# Fitting an antibody to a site built from loops

How does a binder grip a surface where oily side chains, charges and exposed backbone lie side by side? This loop-rich site on a bacterial phosphatidylethanolamine-binding protein poses that problem for an antibody Fv. All structures and outcomes here are model predictions rather than experimental findings.

Target sequence: MTIKSPAFEQNQSIPVLYTCEGDDINPSLVFSDIPENTKSLALIMSDPDAPRGTFTHWLIWNISPELTEIEENEWPEGAEQGLNDGGSLGYMGPCPGQGIHHYHFTLYALSKKLDVNSNIKKEGLEREIETCLIEKAELMGLYRRQN

Starting antibody: VH: EVQLVQSGAEVKKPGASVKVSCKASGYTFTRFVMYWVRQAPGQGLEWIGEIVPISGETNFNEKFKSRATLTVDTSTSTAYLELSSLRSEDTAVYYCARAGRPTYWGQGTLVTVSS VL: DIQMTQSPSSLSASVGDRVTITCKASQNVDFLLAWFQQKPGKAPKGLIYSISLLLSGVPSRFSGSGSGTDFTLTISSLQPEDFATYYCQQSFYTPFTFGQGTKVEIK

Predicted complex (target, then binder):
Amino acid sequence: MTIKSPAFEQNQSIPVLYTCEGDDINPSLVFSDIPENTKSLALIMSDPDAPRGTFTHWLIWNISPELTEIEENEWPEGAEQGLNDGGSLGYMGPCPGQGIHHYHFTLYALSKKLDVNSNIKKEGLEREIETCLIEKAELMGLYRRQN
Amino acid sequence: EVQLVQSGAEVKKPGASVKVSCKASGYTFTRFVMYWVRQAPGQGLEWIGEIVPISGETNFNEKFKSRATLTVDTSTSTAYLELSSLRSEDTAVYYCARAGRPTYWGQGTLVTVSS
Amino acid sequence: DIQMTQSPSSLSASVGDRVTITCKASQNVDFLLAWFQQKPGKAPKGLIYSISLLLSGVPSRFSGSGSGTDFTLTISSLQPEDFATYYCQQSFYTPFTFGQGTKVEIK
């Protein structure tokens, strides 16, 4: 299983469009080689370089296993999105306080759909994922504030 | 355009309760945390607590936890703050604010607590 | 709780002056630092979010800078409508906390 973006390469800069200095929308993400026994996908975007440890930018689960792409600025039909650490549901773009931060998009293939509240936090979602995890994959992008 | 329109001014006696409404428009109400702030006359701003509209889950400043109740009505896109066991020190302007980037504020509701 | 300390508490300035207000957090608040303007009898109005990003319709004479614990609001050339009280706010830790305010008065 792989996760990629047509907007940036692994270990490369995330374009401004997808950050607080641009339109603050999710980039397109493409999924390949999803395991055949997958019943749902989940994705967590996080920044481990934040001062308090990890800052959660995006929590999304119950993505259809037949979905091969989340399009730019898309809420996939039937998927649930949780509260990011900025106080809204869904995607919150990179906005590092200082320096270069590493933004991890972790895709999880799950053996069941999750029945969890939209107020679930990253740690709670990770615990639910662990009970039914088939495979995971990661895409990492970098960002430094330009202004 | 994001707008938060609050209910009118209230005058209360000590020991009573007050309920302030905040009607939201111009955005998807369930997608953003709503929080409440108060400002006593001539004083700074004090965060009371927040509510997640899609789930109804709340988080409070410990100072207010025992007396404050936050609720929402998603069918009318309206948030409510109820503060009980009012004291004269609770005399303040109460604001709702929509969290996010950026934050948007209601116009404020003056609550006066006097004998 | 995160303490937000503004400096100065008040200042007197003339139209055309450059004004600088500082805000110091007791801990690193990452990028979740905002500035608000409040005029008497009015609700706070957002100026700057995420340290340095201007809200739509805010004049370019306002700018924000800083990182970590030390932040600055600058008004490059003070205008008559800018006489107000200014607050910083952090929203990285709950409870969200505000600076005590800086009153900018006409000289």

Numbering runs sequentially along each chain. Antibody residues are marked heavy-chain or light-chain, and each trial is made on, and compared with, the running best.

## Around the target's F55 and G87

What does light-chain F92->L, in CDR-L3, do? Predicted affinity increases, and this becomes the running best. Leucine touches the target's R52 and F55, as phenylalanine does, and a backbone hydrogen bond to R52 appears. A subtle change of fit may be responsible, though the contacts don't settle the reason.

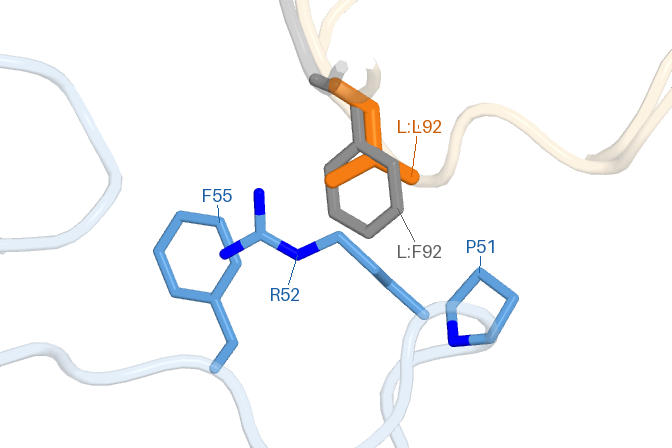
Light-chain F92->L near target P51, R52 and F55, with the old side chain gray, the new one orange and the target's residues blue. Dashes in these pictures mark polar contacts in a single prediction; only those that persist from model to model count as bonds in the text.

How does heavy-chain V33->A + A99->R fare? Predicted affinity barely moves, so the running best stands. The arginine in CDR-H3 hydrogen-bonds to the backbone of target D85 and G86, where alanine only grazes G87. In CDR-H1, trimming the valine keeps the backbone bond to target G87 but gives up packing against L83 and G87. Gain and loss may cancel.

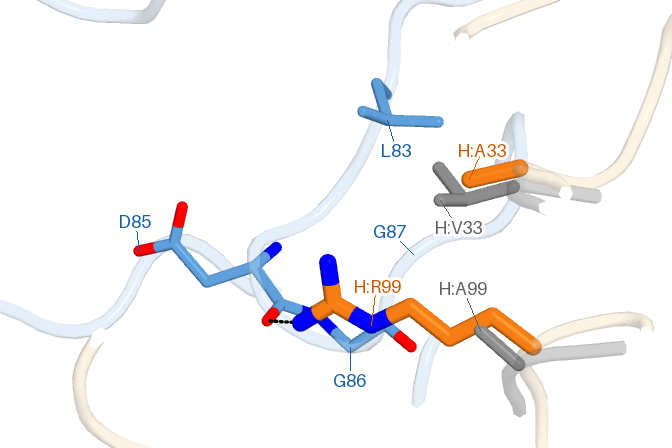
Heavy-chain V33->A + A99->R beside target L83, D85, G86 and G87.

What about heavy-chain F32->H + light-chain D30->Y? It is a poorer predicted binder and is dropped. The tyrosine in CDR-L1 trades a hydrogen bond to the target's G97 backbone for one to D47. In CDR-H1, histidine loses phenylalanine's contact with target S88, and its neighbours lose their backbone bonds to G87 and L89. That loosened loop is a plausible cause, but neither swap is tested alone.

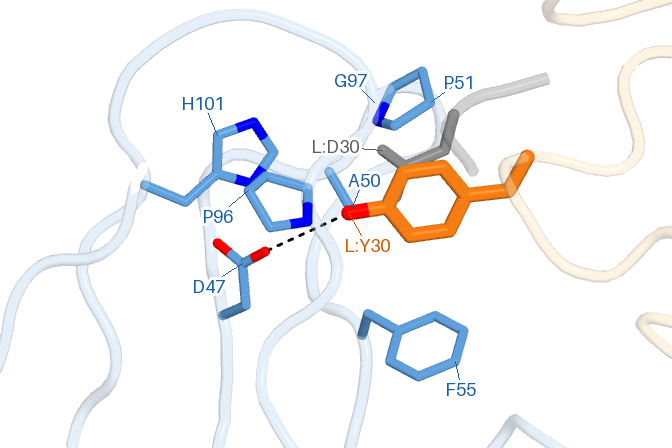
Light-chain D30->Y among target D47, A50, P51, F55 and G97.

What comes of heavy-chain A99->R + light-chain L55->F? The result is a better predicted binder, and both swaps carry forward. Arginine again bonds to the backbone of target D85 and G86, this time with heavy-chain V33 intact. Light-chain position 55, in CDR-L2, has no lasting target contact before or after. Arginine, well suited to backbone carbonyls, seems the likelier contributor, though its effect is not isolated.

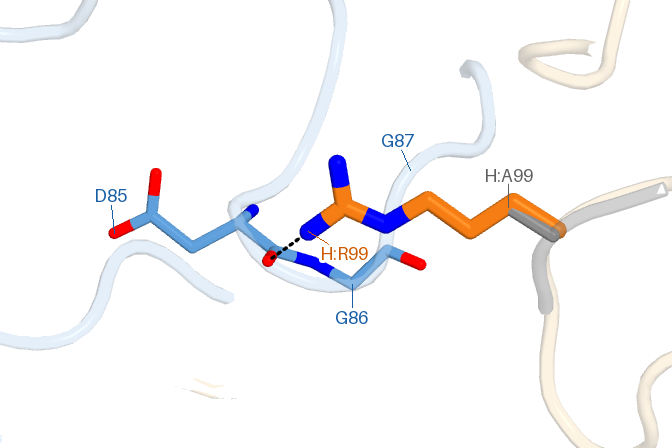
Heavy-chain A99->R beside target D85, G86 and G87.

## CDR-L2, CDR-H2 and CDR-L3

What happens with light-chain L53->D? Predicted affinity decreases, so leucine stays. Aspartate forms a salt bridge from CDR-L2 to target R145 but gives up leucine's contact with C20, while heavy-chain R101 loses touch with target C95. The charge pair apparently cannot repay the lost packing and the cost of stripping water from a carboxylate.

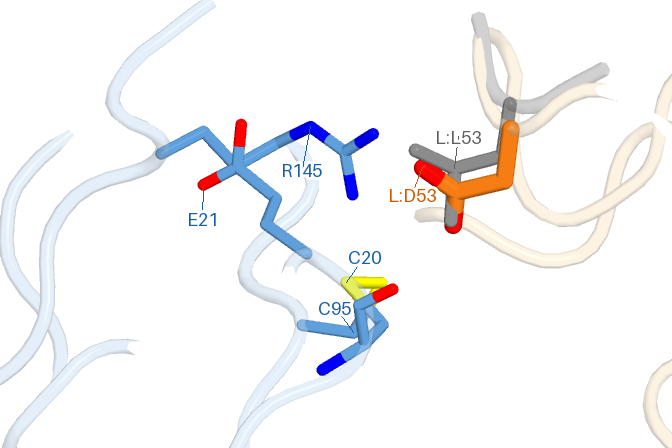
Light-chain L53->D near target C20, E21, C95 and R145.

And heavy-chain I54->K + light-chain L92->F? This pair makes a poorer predicted binder and is discarded. Lysine in CDR-H2 keeps isoleucine's contacts with target L89 and S118. Phenylalanine retains leucine's contacts, including the backbone bond to target R52, so that bond is not peculiar to leucine. Apart from heavy-chain R101 parting from target C95, the contacts offer little explanation.

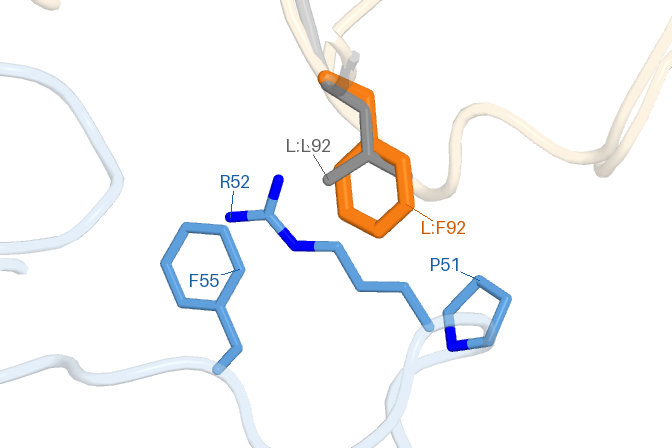
Light-chain L92->F beside target P51, R52 and F55.

Where does heavy-chain S55->T + light-chain L92->I lead? Predicted affinity is about the same, and neither swap is kept. Threonine shifts a CDR-H2 contact from target N119 to I120. Isoleucine still touches target R52 but loses the hydrogen bond to it and the contact with F55. A new bond from light-chain Y93 to target R52 may compensate.

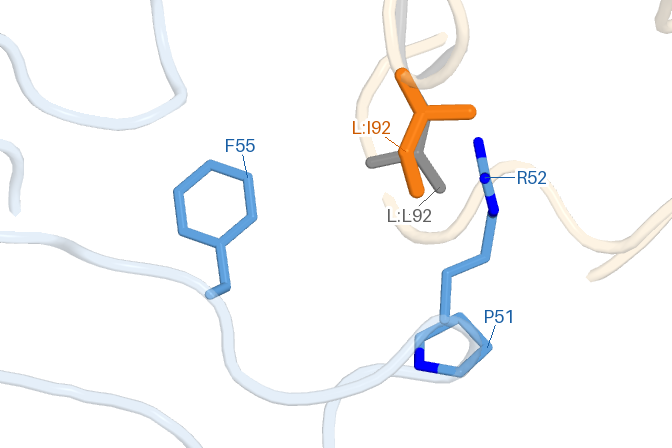
Light-chain L92->I with target P51, R52 and F55.

What is the effect of heavy-chain V52->T + light-chain I51->L? Predicted affinity holds roughly level, leaving the running best unchanged. Threonine in CDR-H2 nearly loses valine's contact with target L83, whereas leucine in CDR-L2 settles against target G97 and R145, which isoleucine only brushes. The two changes may offset each other.

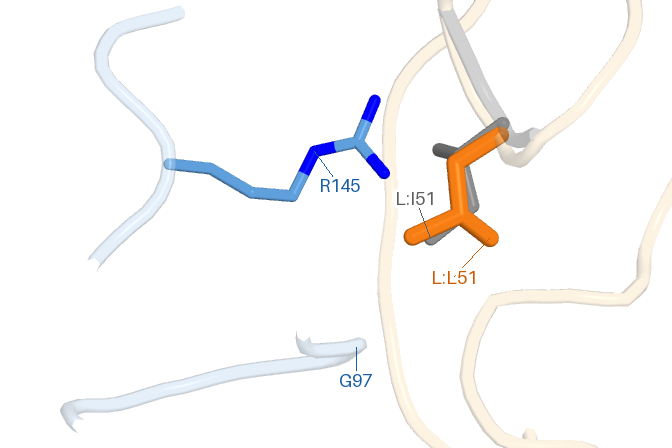
Light-chain I51->L beside target G97 and R145.

## CDR-L1 and the target's hydrophobic patch

How does light-chain N28->Y + L32->F turn out? Predicted affinity decreases sharply, and the pair is dropped. Tyrosine preserves asparagine's contacts with target P51 and Q98. The new phenylalanine reaches target M92 as well as F55, but light-chain F31 and L92 both lose their hold on F55. The larger ring may displace its neighbours, although the tyrosine could share the blame.

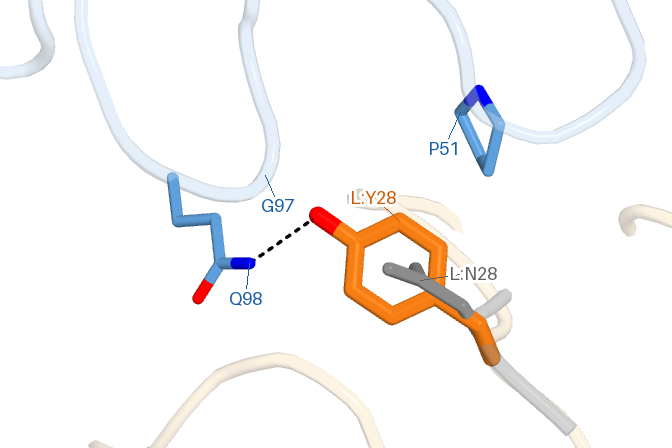
Light-chain N28->Y near target P51, G97 and Q98.

What follows from light-chain F31->Y + I51->V? The design is a far poorer predicted binder and is set aside. Phenylalanine lies against target F55, M92 and C95, whereas tyrosine loses F55. Its hydroxyl may be unwelcome in so nonpolar a patch. The valine replaces a residue that hardly meets the target, though an indirect effect remains possible.

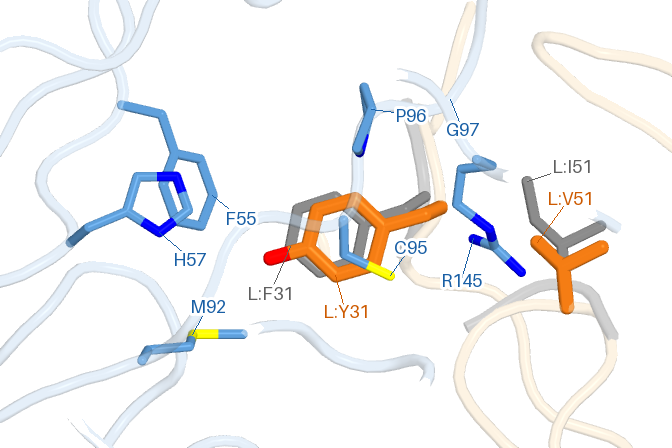
Light-chain F31->Y + I51->V with target F55, M92, C95, G97 and R145.

## The heavy-chain loops and their neighbours

What does heavy-chain I54->V + P102->K bring? Predicted affinity increases, and both swaps join the running best. Valine keeps the contact with target S118 but not L89, and light-chain S67, in the framework, gains packing against target Q98. Neither proline nor lysine in CDR-H3 touches the target consistently. These contacts don't clearly explain the gain.

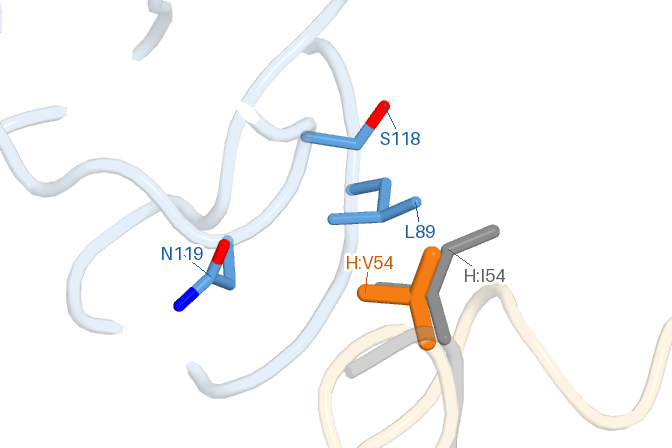
Heavy-chain I54->V beside target L89, S118 and N119.

How about heavy-chain G100->R + light-chain L92->V? It is a much poorer predicted binder, so neither swap survives. Where glycine scarcely meets the target, arginine adds a salt bridge to D24 and a hydrogen bond to the Y91 backbone. Valine, however, loses leucine's contacts with target R52 and F55. That loss, or CDR-H3 needing glycine's flexibility, could outweigh the new bonds.

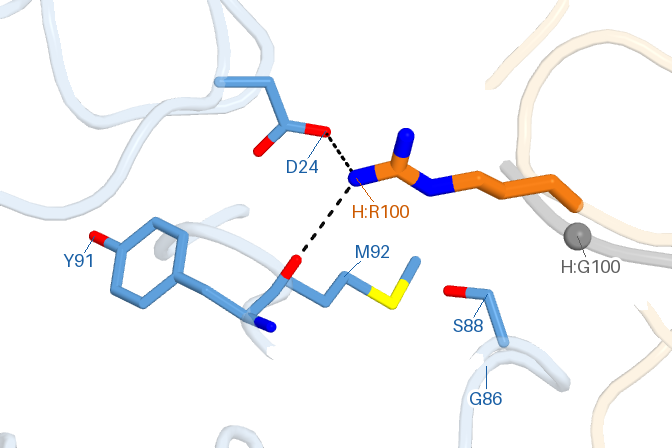
Heavy-chain G100->R among target D24, G86, Y91 and M92.

What changes with heavy-chain V33->D + light-chain L32->N? Predicted affinity decreases, and the running best stands. Aspartate keeps the backbone bond to target G87 but loses L83, while asparagine only skims target F55, against which leucine rests. Both swaps put polar groups opposite oily side chains, a likely source of the penalty.

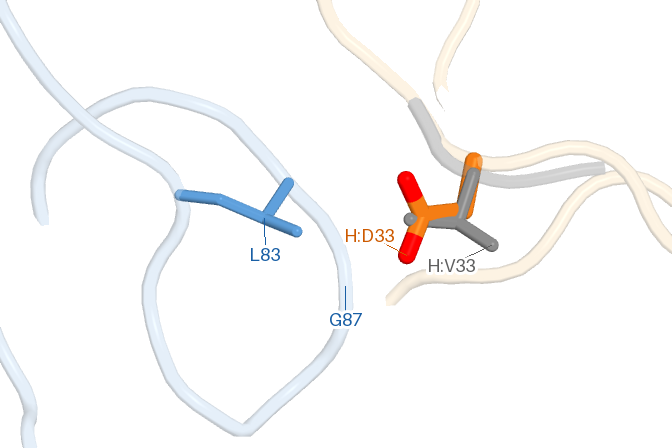
Heavy-chain V33->D beside target L83 and G87.

## Around the target's C20 and R52

How does light-chain L53->Q compare? Predicted affinity is essentially unchanged, and leucine is retained. Glutamine keeps the contact with target C20, hydrogen-bonds to its backbone and also reaches E21. Set beside the aspartate trial, this suggests that a polar side chain is tolerated here if it is neutral and still meets C20.

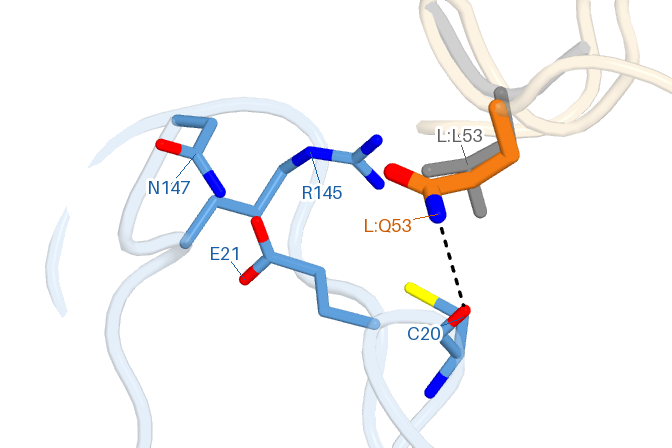
Light-chain L53->Q near target C20, E21, R145 and N147.

What results from light-chain L92->Y + Y93->M? It is a comparable predicted binder and is not adopted. The new tyrosine touches target P51 and R52 and bonds to the R52 backbone, perhaps making up for the lost F55 contact. Methionine lies against target R52, like the tyrosine it replaces.

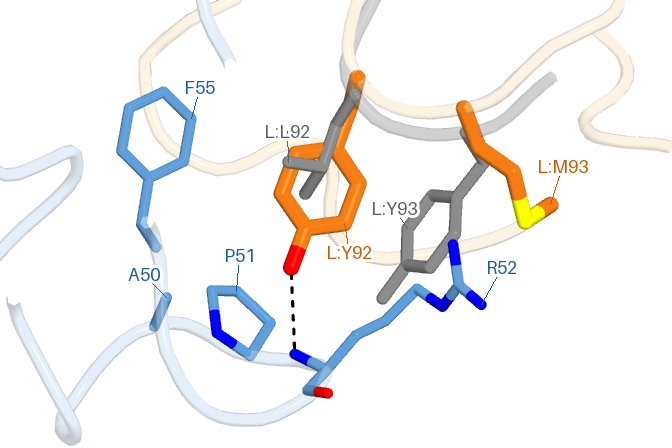
Light-chain L92->Y + Y93->M with target A50, P51, R52 and F55.

## The whole interface

The overall best is a far better predicted binder than the starting antibody. It carries heavy-chain I54->V + A99->R + P102->K and light-chain L55->F + F92->L.

Its sequence: VH: EVQLVQSGAEVKKPGASVKVSCKASGYTFTRFVMYWVRQAPGQGLEWIGEIVPVSGETNFNEKFKSRATLTVDTSTSTAYLELSSLRSEDTAVYYCARRGRKTYWGQGTLVTVSS VL: DIQMTQSPSSLSASVGDRVTITCKASQNVDFLLAWFQQKPGKAPKGLIYSISLLFSGVPSRFSGSGSGTDFTLTISSLQPEDFATYYCQQSLYTPFTFGQGTKVEIK

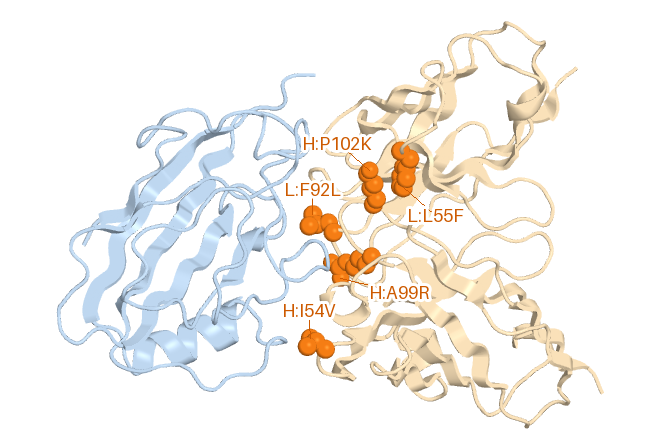
The final complex, with the target pale blue, the binder pale orange and side chains that differ from the start as orange spheres.

What does this target want from a binder? The predictions favor nonpolar cover for its F55, M92 and C95 patch, supplied by light-chain F31 and L32. At light-chain position 92, leucine beats phenylalanine, while isoleucine and tyrosine appear tolerable alongside their partner swaps. Light-chain position 53 suits a neutral side chain that reaches target C20, either leucine or glutamine.

Along the target's L83 to L89 loop, the predictions favor backbone hydrogen bonds supported by packing. Heavy-chain R31 and V33 pair backbone with backbone, the valine side chain covers target L83, and heavy-chain R99 reaches the target's D85 backbone. Heavy-chain R101 forms a salt bridge with target D24, though no swap tests it.

The predictions weigh against added bulk or polarity at light-chain positions 31 and 32, and against aspartate at heavy-chain position 33 or light-chain position 53, although most of this evidence comes from paired swaps. They also discourage trading packing for charge: both designs that gain a salt bridge while losing packing are poorer predicted binders.